Designing a minibinder against a NIPSNAP protein

The target is a NIPSNAP domain-containing protein from Pseudomonadota.

Target sequence: MTRLVEIRTYRLKPGVAEAFHHAVHTVAVPMLKSRNMDVVAYGHSDHEEATYYLIRSYASRAALEAEQDAFYGSSEWKNGPRAELVDRIETYMNTLIWLSEDAIISMRELNKA

Starting binder sequence: SRKRRLTDEELDEIALRFLEELRERFGDDMDDAERYRKAQDYLDRHIHDFAGEGVDEEQVKENLSSTIVYFVKKGF

Predicted structure:
Amino acid sequence: MTRLVEIRTYRLKPGVAEAFHHAVHTVAVPMLKSRNMDVVAYGHSDHEEATYYLIRSYASRAALEAEQDAFYGSSEWKNGPRAELVDRIETYMNTLIWLSEDAIISMRELNKA
Amino acid sequence: SRKRRLTDEELDEIALRFLEELRERFGDDMDDAERYRKAQDYLDRHIHDFAGEGVDEEQVKENLSSTIVYFVKKGF
Repeated sequence: MTRLVEIRTYRLKPGVAEAFHHAVHTVAVPMLKSRNMDVVAYGHSDHEEATYYLIRSYASRAALEAEQDAFYGSSEWKNGPRAELVDRIETYMNTLIWLSEDAIISMRELNKA
Repeated sequence: SRKRRLTDEELDEIALRFLEELRERFGDDMDDAERYRKAQDYLDRHIHDFAGEGVDEEQVKENLSSTIVYFVKKGF
């Protein structure tokens, strides 16, 4: 069985990577998970520039659109962590690919201990 | 008397409807700055329709202005 995987990569403003990660790890990811969204992996990427990745999975393109609209349109997101996160992003790329559940299970190991 | 302030659930419902209307009207054929400007103008012209009678329009307008950020940037 396959799932739609969103691989989002960011170039961040200079000097903000640690603060960005702190907000992602302690606020944004817990909030996403509380909405039953599947956060597969996230963290600093292995670059000299301030860069970052966030990987999520969805059942379909329609599920992705509905879940993201509900989350990013919510008062909880808009009044909570949004400014702190979005203001630190210089640019991003968003890639959607279909992956097997076994591949996704392996990707989850990126953030284990 | 004071106008009624909406709950988060009510605001979220309005935000989803507003987002749908923006997508129907302002597609991907314009740049971010133009989409921002058009979405703000649309909100300013239609705030009473989104808020409804007896509602604090400034609360709703602030919330929907915030929704425009997602409409243009597609979120985090």

All structures and binding outcomes here are predictions drawn from modelled interfaces, not measurements.

1. Problem: The starting binder is the first template. In helix 1, L11 grazes target S75, while D12 rests on target S74 and hydrogen-bonds to S75 and its backbone. What does L11I+D12Y do? Solution: Predicted binding is greatly reduced, and the template stays. No reliable pose emerges, perhaps because bulky tyrosine cannot reproduce aspartate's close hydrogen bonds.

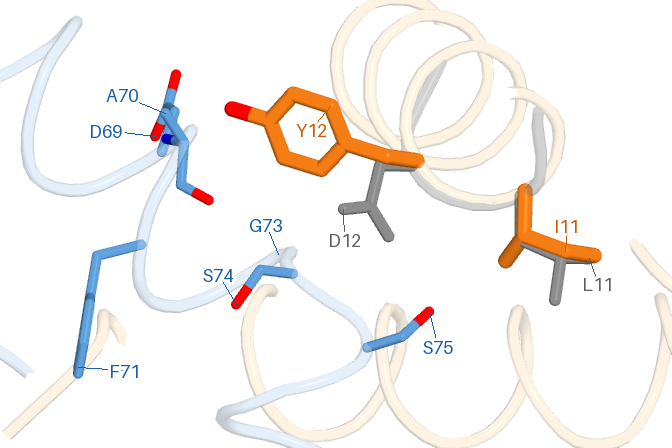
L11I+D12Y is laid onto the template's pose near target S74 and S75, with old side chains gray, new ones orange and target residues blue. These views use one predicted model apiece and draw its polar contacts as dashes; the description keeps to bonds found in a majority of the models.

2. Problem: Binder D44, in helix 2, has no lasting target contact, and loop residue G75 hydrogen-bonds through its backbone to target R8. How does D44R+G75D fare? Solution: It is predicted to bind better and becomes the template. D75 keeps that bond, lies against target Y72, W77 and V86, and hydrogen-bonds to W77. These additions probably help, though R44 may contribute.

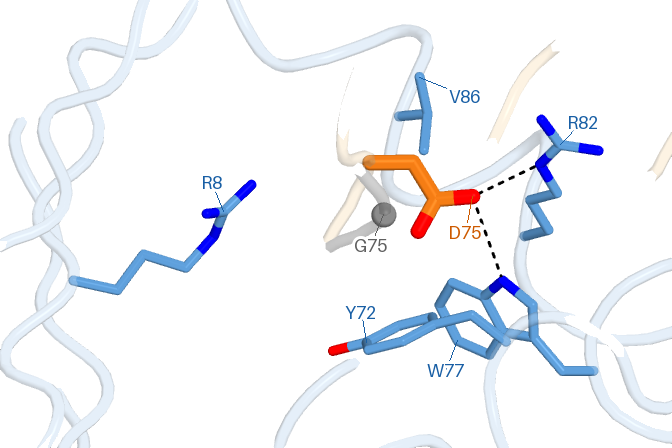
G75D is shown with target R8, Y72, W77 and V86.

3. Problem: In helix 1, binder D12 holds target S74 and S75, and L19 leans on target D69. What follows from D12N+L19K? Solution: The pair is predicted to be very harmful and is dropped. The binder cannot be placed with confidence. Aspartate's charge may strengthen its hydrogen bonds, but the lysine could also be responsible.

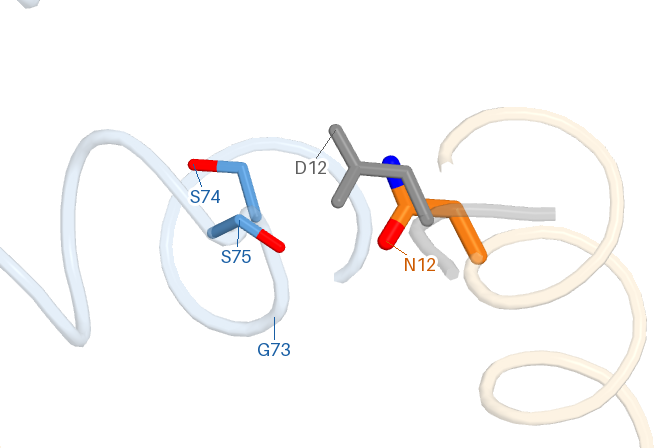
D12N appears beside target G73, S74 and S75.

4. Problem: Binder L11 brushes target S75, and N63, in helix 3, hydrogen-bonds to target S75 and K78. What about L11R+N63T? Solution: The calculation strongly disfavors it, so the template stands. T63 retains only a backbone bond to target K78, and binder S66 trades its bonds to target R82 for one to K78. Threonine may lack asparagine's reach.

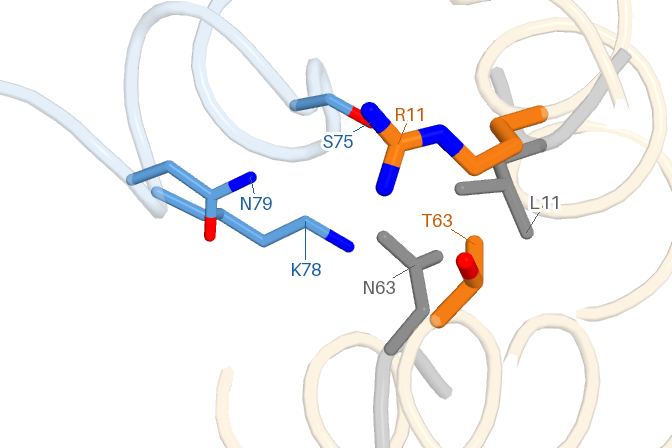
L11R+N63T is drawn with target S75, K78 and N79.

5. Problem: Binder A15, in helix 1, skims target G73 and K78. Y70, in helix 3, contacts target Q68, D69 and Y72, hydrogen-bonding to D69. What does A15N+Y70T do? Solution: It is predicted to bind far worse and is discarded. N15 bonds to the backbone of target G73, but T70 reaches only Y72, and binder S66 loses its bonds to target R82. Removing the large phenol ring likely outweighs the gain.

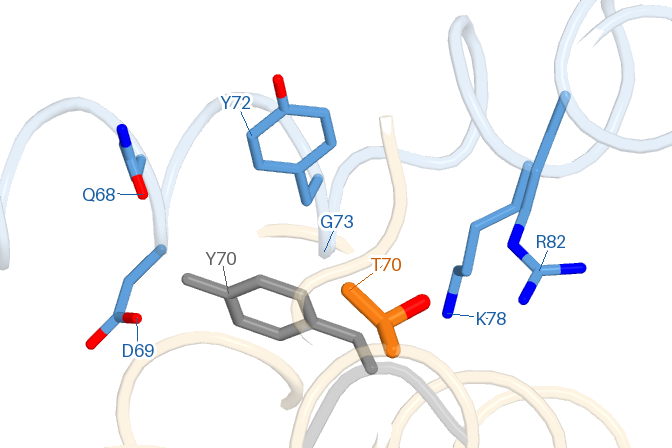
Y70T is shown among target Q68, D69 and Y72.

6. Problem: Binder L11 grazes target S75. Terminal F76 fills a hydrophobic pocket of target Y10, F20, V24, A28, L54, Y72, W77 and L85. How does L11M+F76Y compare? Solution: Predicted binding is reduced, and neither change is kept. M11 still grazes S75, while Y76 gives up most of the pocket to lie against target Y72, R82 and V86. Its hydroxyl is probably costly to bury.

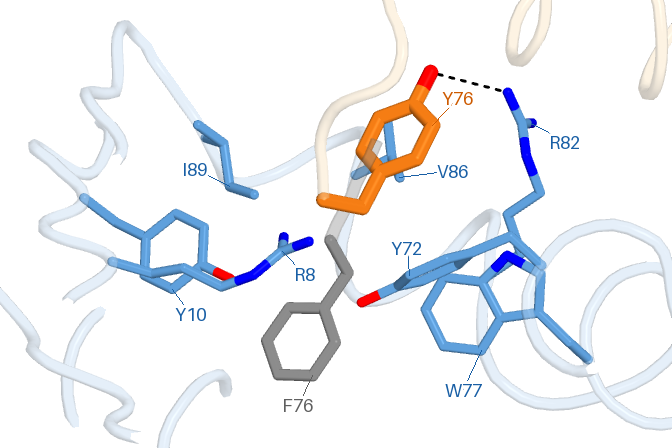
F76Y appears with target Y72, W77, R82 and V86.

7. Problem: Binder K73, ending helix 3, lightly touches target Y92, to which loop residue K74 makes a backbone hydrogen bond. What follows from K73F+K74M? Solution: The pair is predicted to be tolerated, without clear gain, so the template stays. M74 keeps the bond and adds packing against target Y92 and N94, while F73 remains marginal. The extra packing apparently matters little.

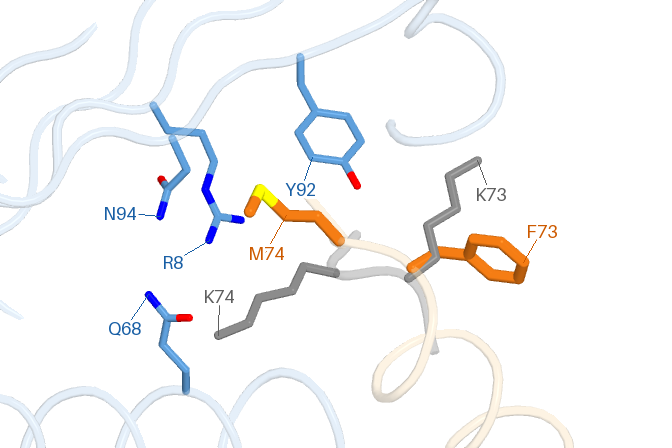
K73F+K74M is drawn near target Y92 and N94.

8. Problem: Binder D8, in helix 1, rests on target S75, and Y42, in helix 2, has no persistent target contact. What does D8N+Y42F do? Solution: It is predicted to be advantageous and becomes the template. N8 still rests on S75, and F42 stays off the interface. Binder S66 gains packing with target K78, while L16 loses target A70. These contacts do not clearly explain the improvement.

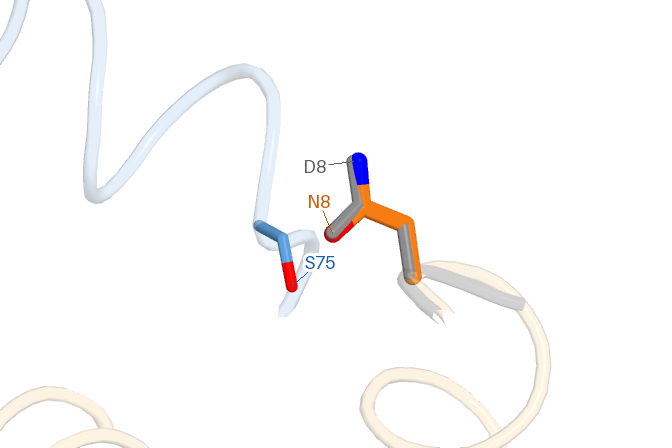
D8N is shown beside target S75.

9. Problem: Binder A15 skims target G73 and K78, and T67, in helix 3, hydrogen-bonds to K78. How does A15S+T67D fare? Solution: Predicted binding is essentially unchanged, and the template is retained. S15 meets target G73 and hydrogen-bonds to K78, while D67 forms a salt bridge with that lysine. The cost of stripping water from these groups may cancel the benefit.

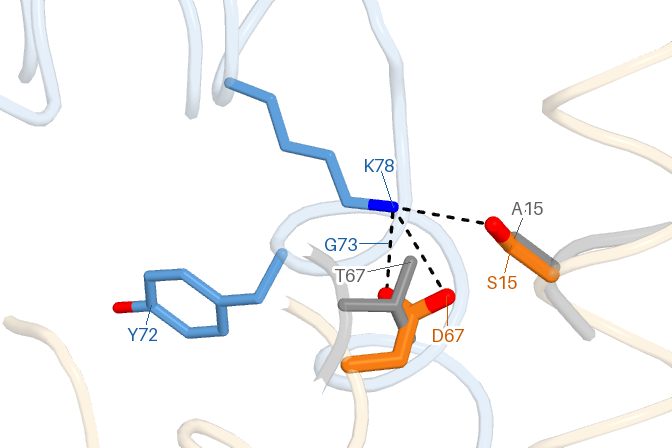
A15S+T67D appears with target G73 and K78.

10. Problem: Binder L19 leans on target D69. S66, in helix 3, touches target K78 and hydrogen-bonds to R82. What about L19I+S66P? Solution: The calculation favors it, making it the template. I19 keeps the D69 contact, and P66 fits against target K78 and R82 without the hydrogen bonds. Binder A15 settles on target G73, and binder K74 gains a backbone bond to target R8. Proline's ring may suit the long carbon stems of lysine and arginine, though neither change is tested alone.

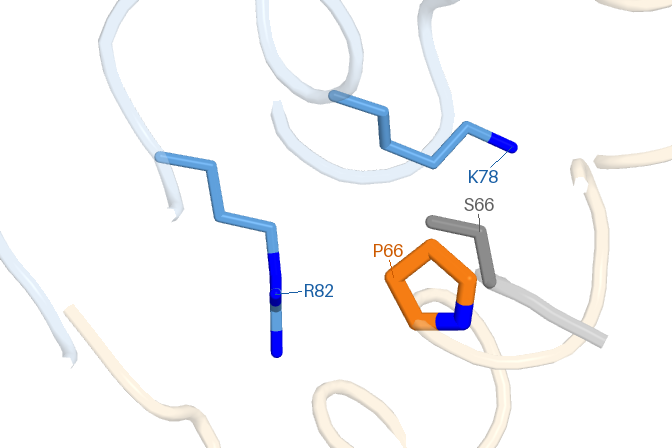
S66P is drawn with target K78 and R82.

11. Problem: Binder D12 hydrogen-bonds to target S75, and F76 occupies the target's pocket. What does D12N+F76Y do? Solution: It is predicted to be severely damaging and is dropped. No dependable pose is found. Both changes appeared in earlier disfavored pairs, suggesting that separate anchors are weakened together.

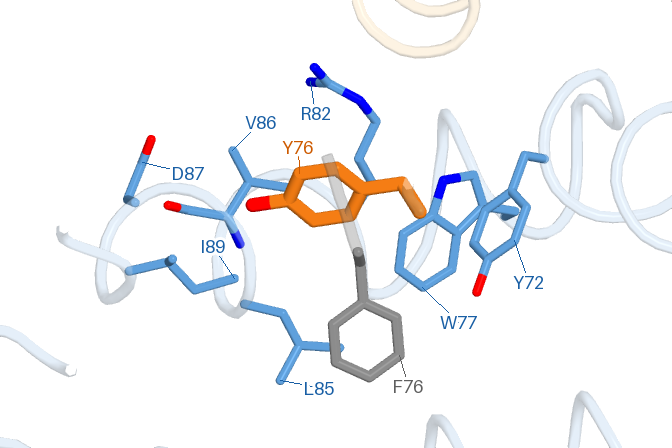
F76Y is laid onto the template's pose near target Y72, W77 and L85.

12. Problem: Binder L11 brushes target S75, while F76 spans the pocket, its backbone bonded to target R8 and Y72. How does L11K+F76I compare? Solution: The variant is predicted to bind worse, leaving the template in place. K11 has no stable target contact. I76 touches target Y10, Y72, W77 and L85 but misses F20, V24, A28 and L54, so it probably reaches too shallowly.

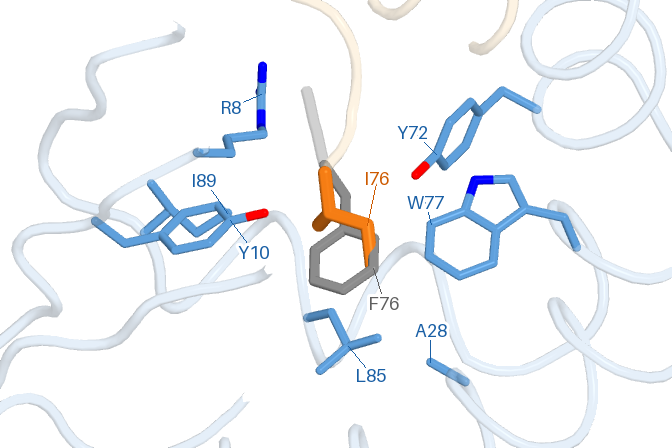
F76I is shown among target Y10, Y72, W77 and L85.

13. Problem: In helix 1, binder I19 touches target D69, and R23 forms salt bridges with target E65 and D69. What follows from I19V+R23Y? Solution: Predicted binding is sharply reduced, and the pair is discarded. The model gives no trustworthy pose. Losing the positive charge facing this acidic patch is a plausible cause, and the smaller valine may add to it.

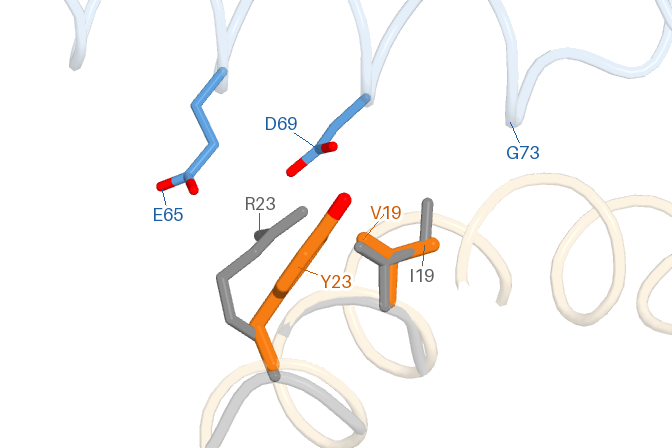
I19V+R23Y is laid onto the template's pose beside target E65 and D69.

14. Problem: Binder D12 touches target S74 and hydrogen-bonds to S75, while P66 rests against target K78 and R82. What does D12E+P66A do? Solution: It is predicted to be very harmful, so the template stays. E12 keeps S74, but both it and binder N63 lose their bonds to target S75, and A66 no longer reaches R82. Glutamate preserves the charge, so side-chain length may matter, alongside the lost proline packing.

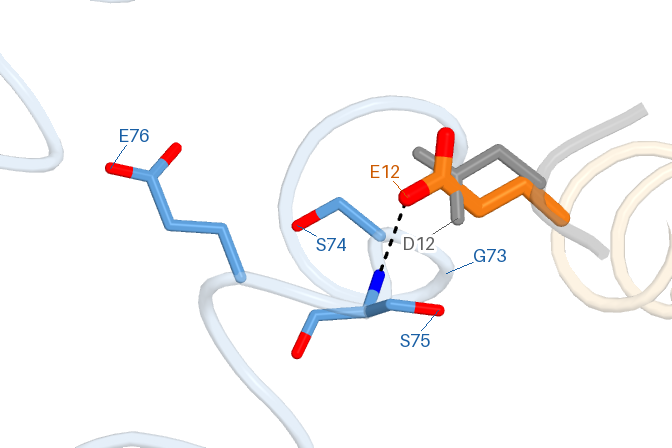
D12E appears with target S74, S75 and E76.

15. Problem: Binder L16, in helix 1, lies against target D69 and A70, and N63 hydrogen-bonds to target S75 and K78. How does L16Q+N63K fare? Solution: It is strongly disfavored by the calculation and set aside. No convincing pose results. Glutamine may weaken the nonpolar packing, and the new lysine may repel target K78.

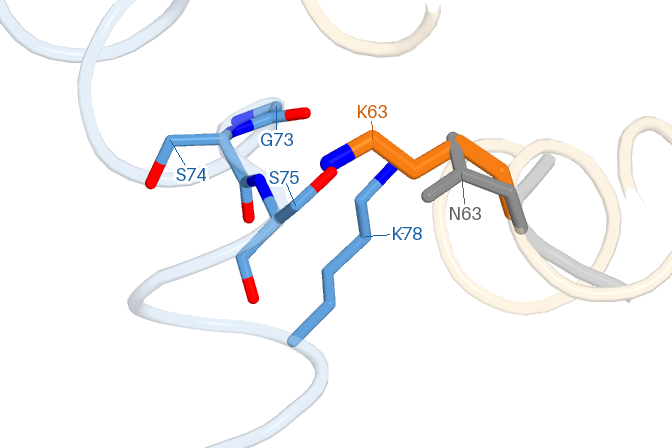
N63K is laid onto the template's pose near target S75 and K78.

16. Problem: Binder K74 bonds through its backbone to target R8, and F76 fills the pocket. What about K74R+F76L? Solution: The pair is predicted to be harmless but no clear improvement, and the template stays. R74 adds a hydrogen bond to target Q68. L76 contacts target Y10, Y72 and W77 and, unlike isoleucine, F20 and L54. Leucine may reach deep enough, or arginine may offset a loss.

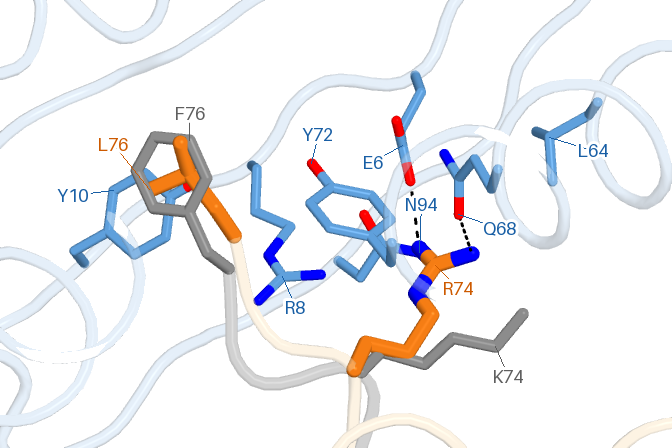
K74R+F76L is drawn with target R8, Y10, Q68 and Y72.

The best design is the template from trial 10, carrying D8N+L19I+Y42F+D44R+S66P+G75D. It has a confidently modelled interface and is predicted to bind far better than the start.

Final sequence: SRKRRLTNEELDEIALRFIEELRERFGDDMDDAERYRKAQDFLRRHIHDFAGEGVDEEQVKENLSPTIVYFVKKDF

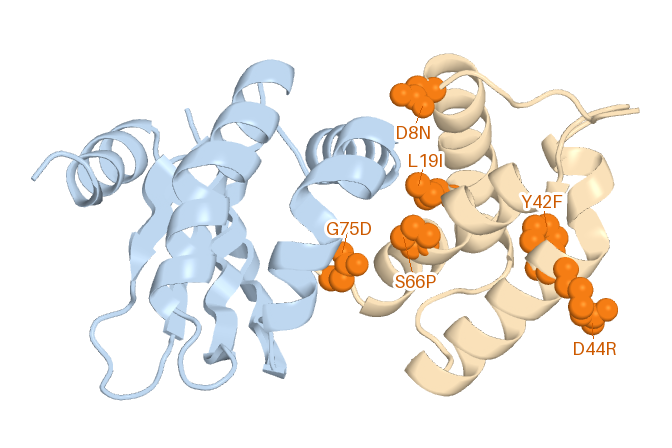
The final complex shows the target in pale blue and the binder in pale orange, with side chains that differ from the start as orange spheres.

Because changes come in pairs, preferences at single positions are inferences. The predictions favor a hydrophobic side chain at binder position 76 that reaches deep into the target's pocket: phenylalanine, or leucine when accompanied by R74. Aspartate is favored beside it at 75, where it ends up forming a salt bridge with target R82.

On helix 1, they favor D12 for hydrogen bonds to target S75, nonpolar residues at 16 and 19 against target D69, and a positive R23 facing target E65 and D69. On helix 3, they favor N63 bridging target S75 and K78, P66 against target K78 and R82, and Y70 across target Q68, D69 and Y72.

Binder positions 67, 73 and 74 accept the changes tried without predicted gain. The predictions argue against replacing D12, R23 or N63, shrinking Y70, making positions 16 or 19 polar, and placing tyrosine or isoleucine at 76.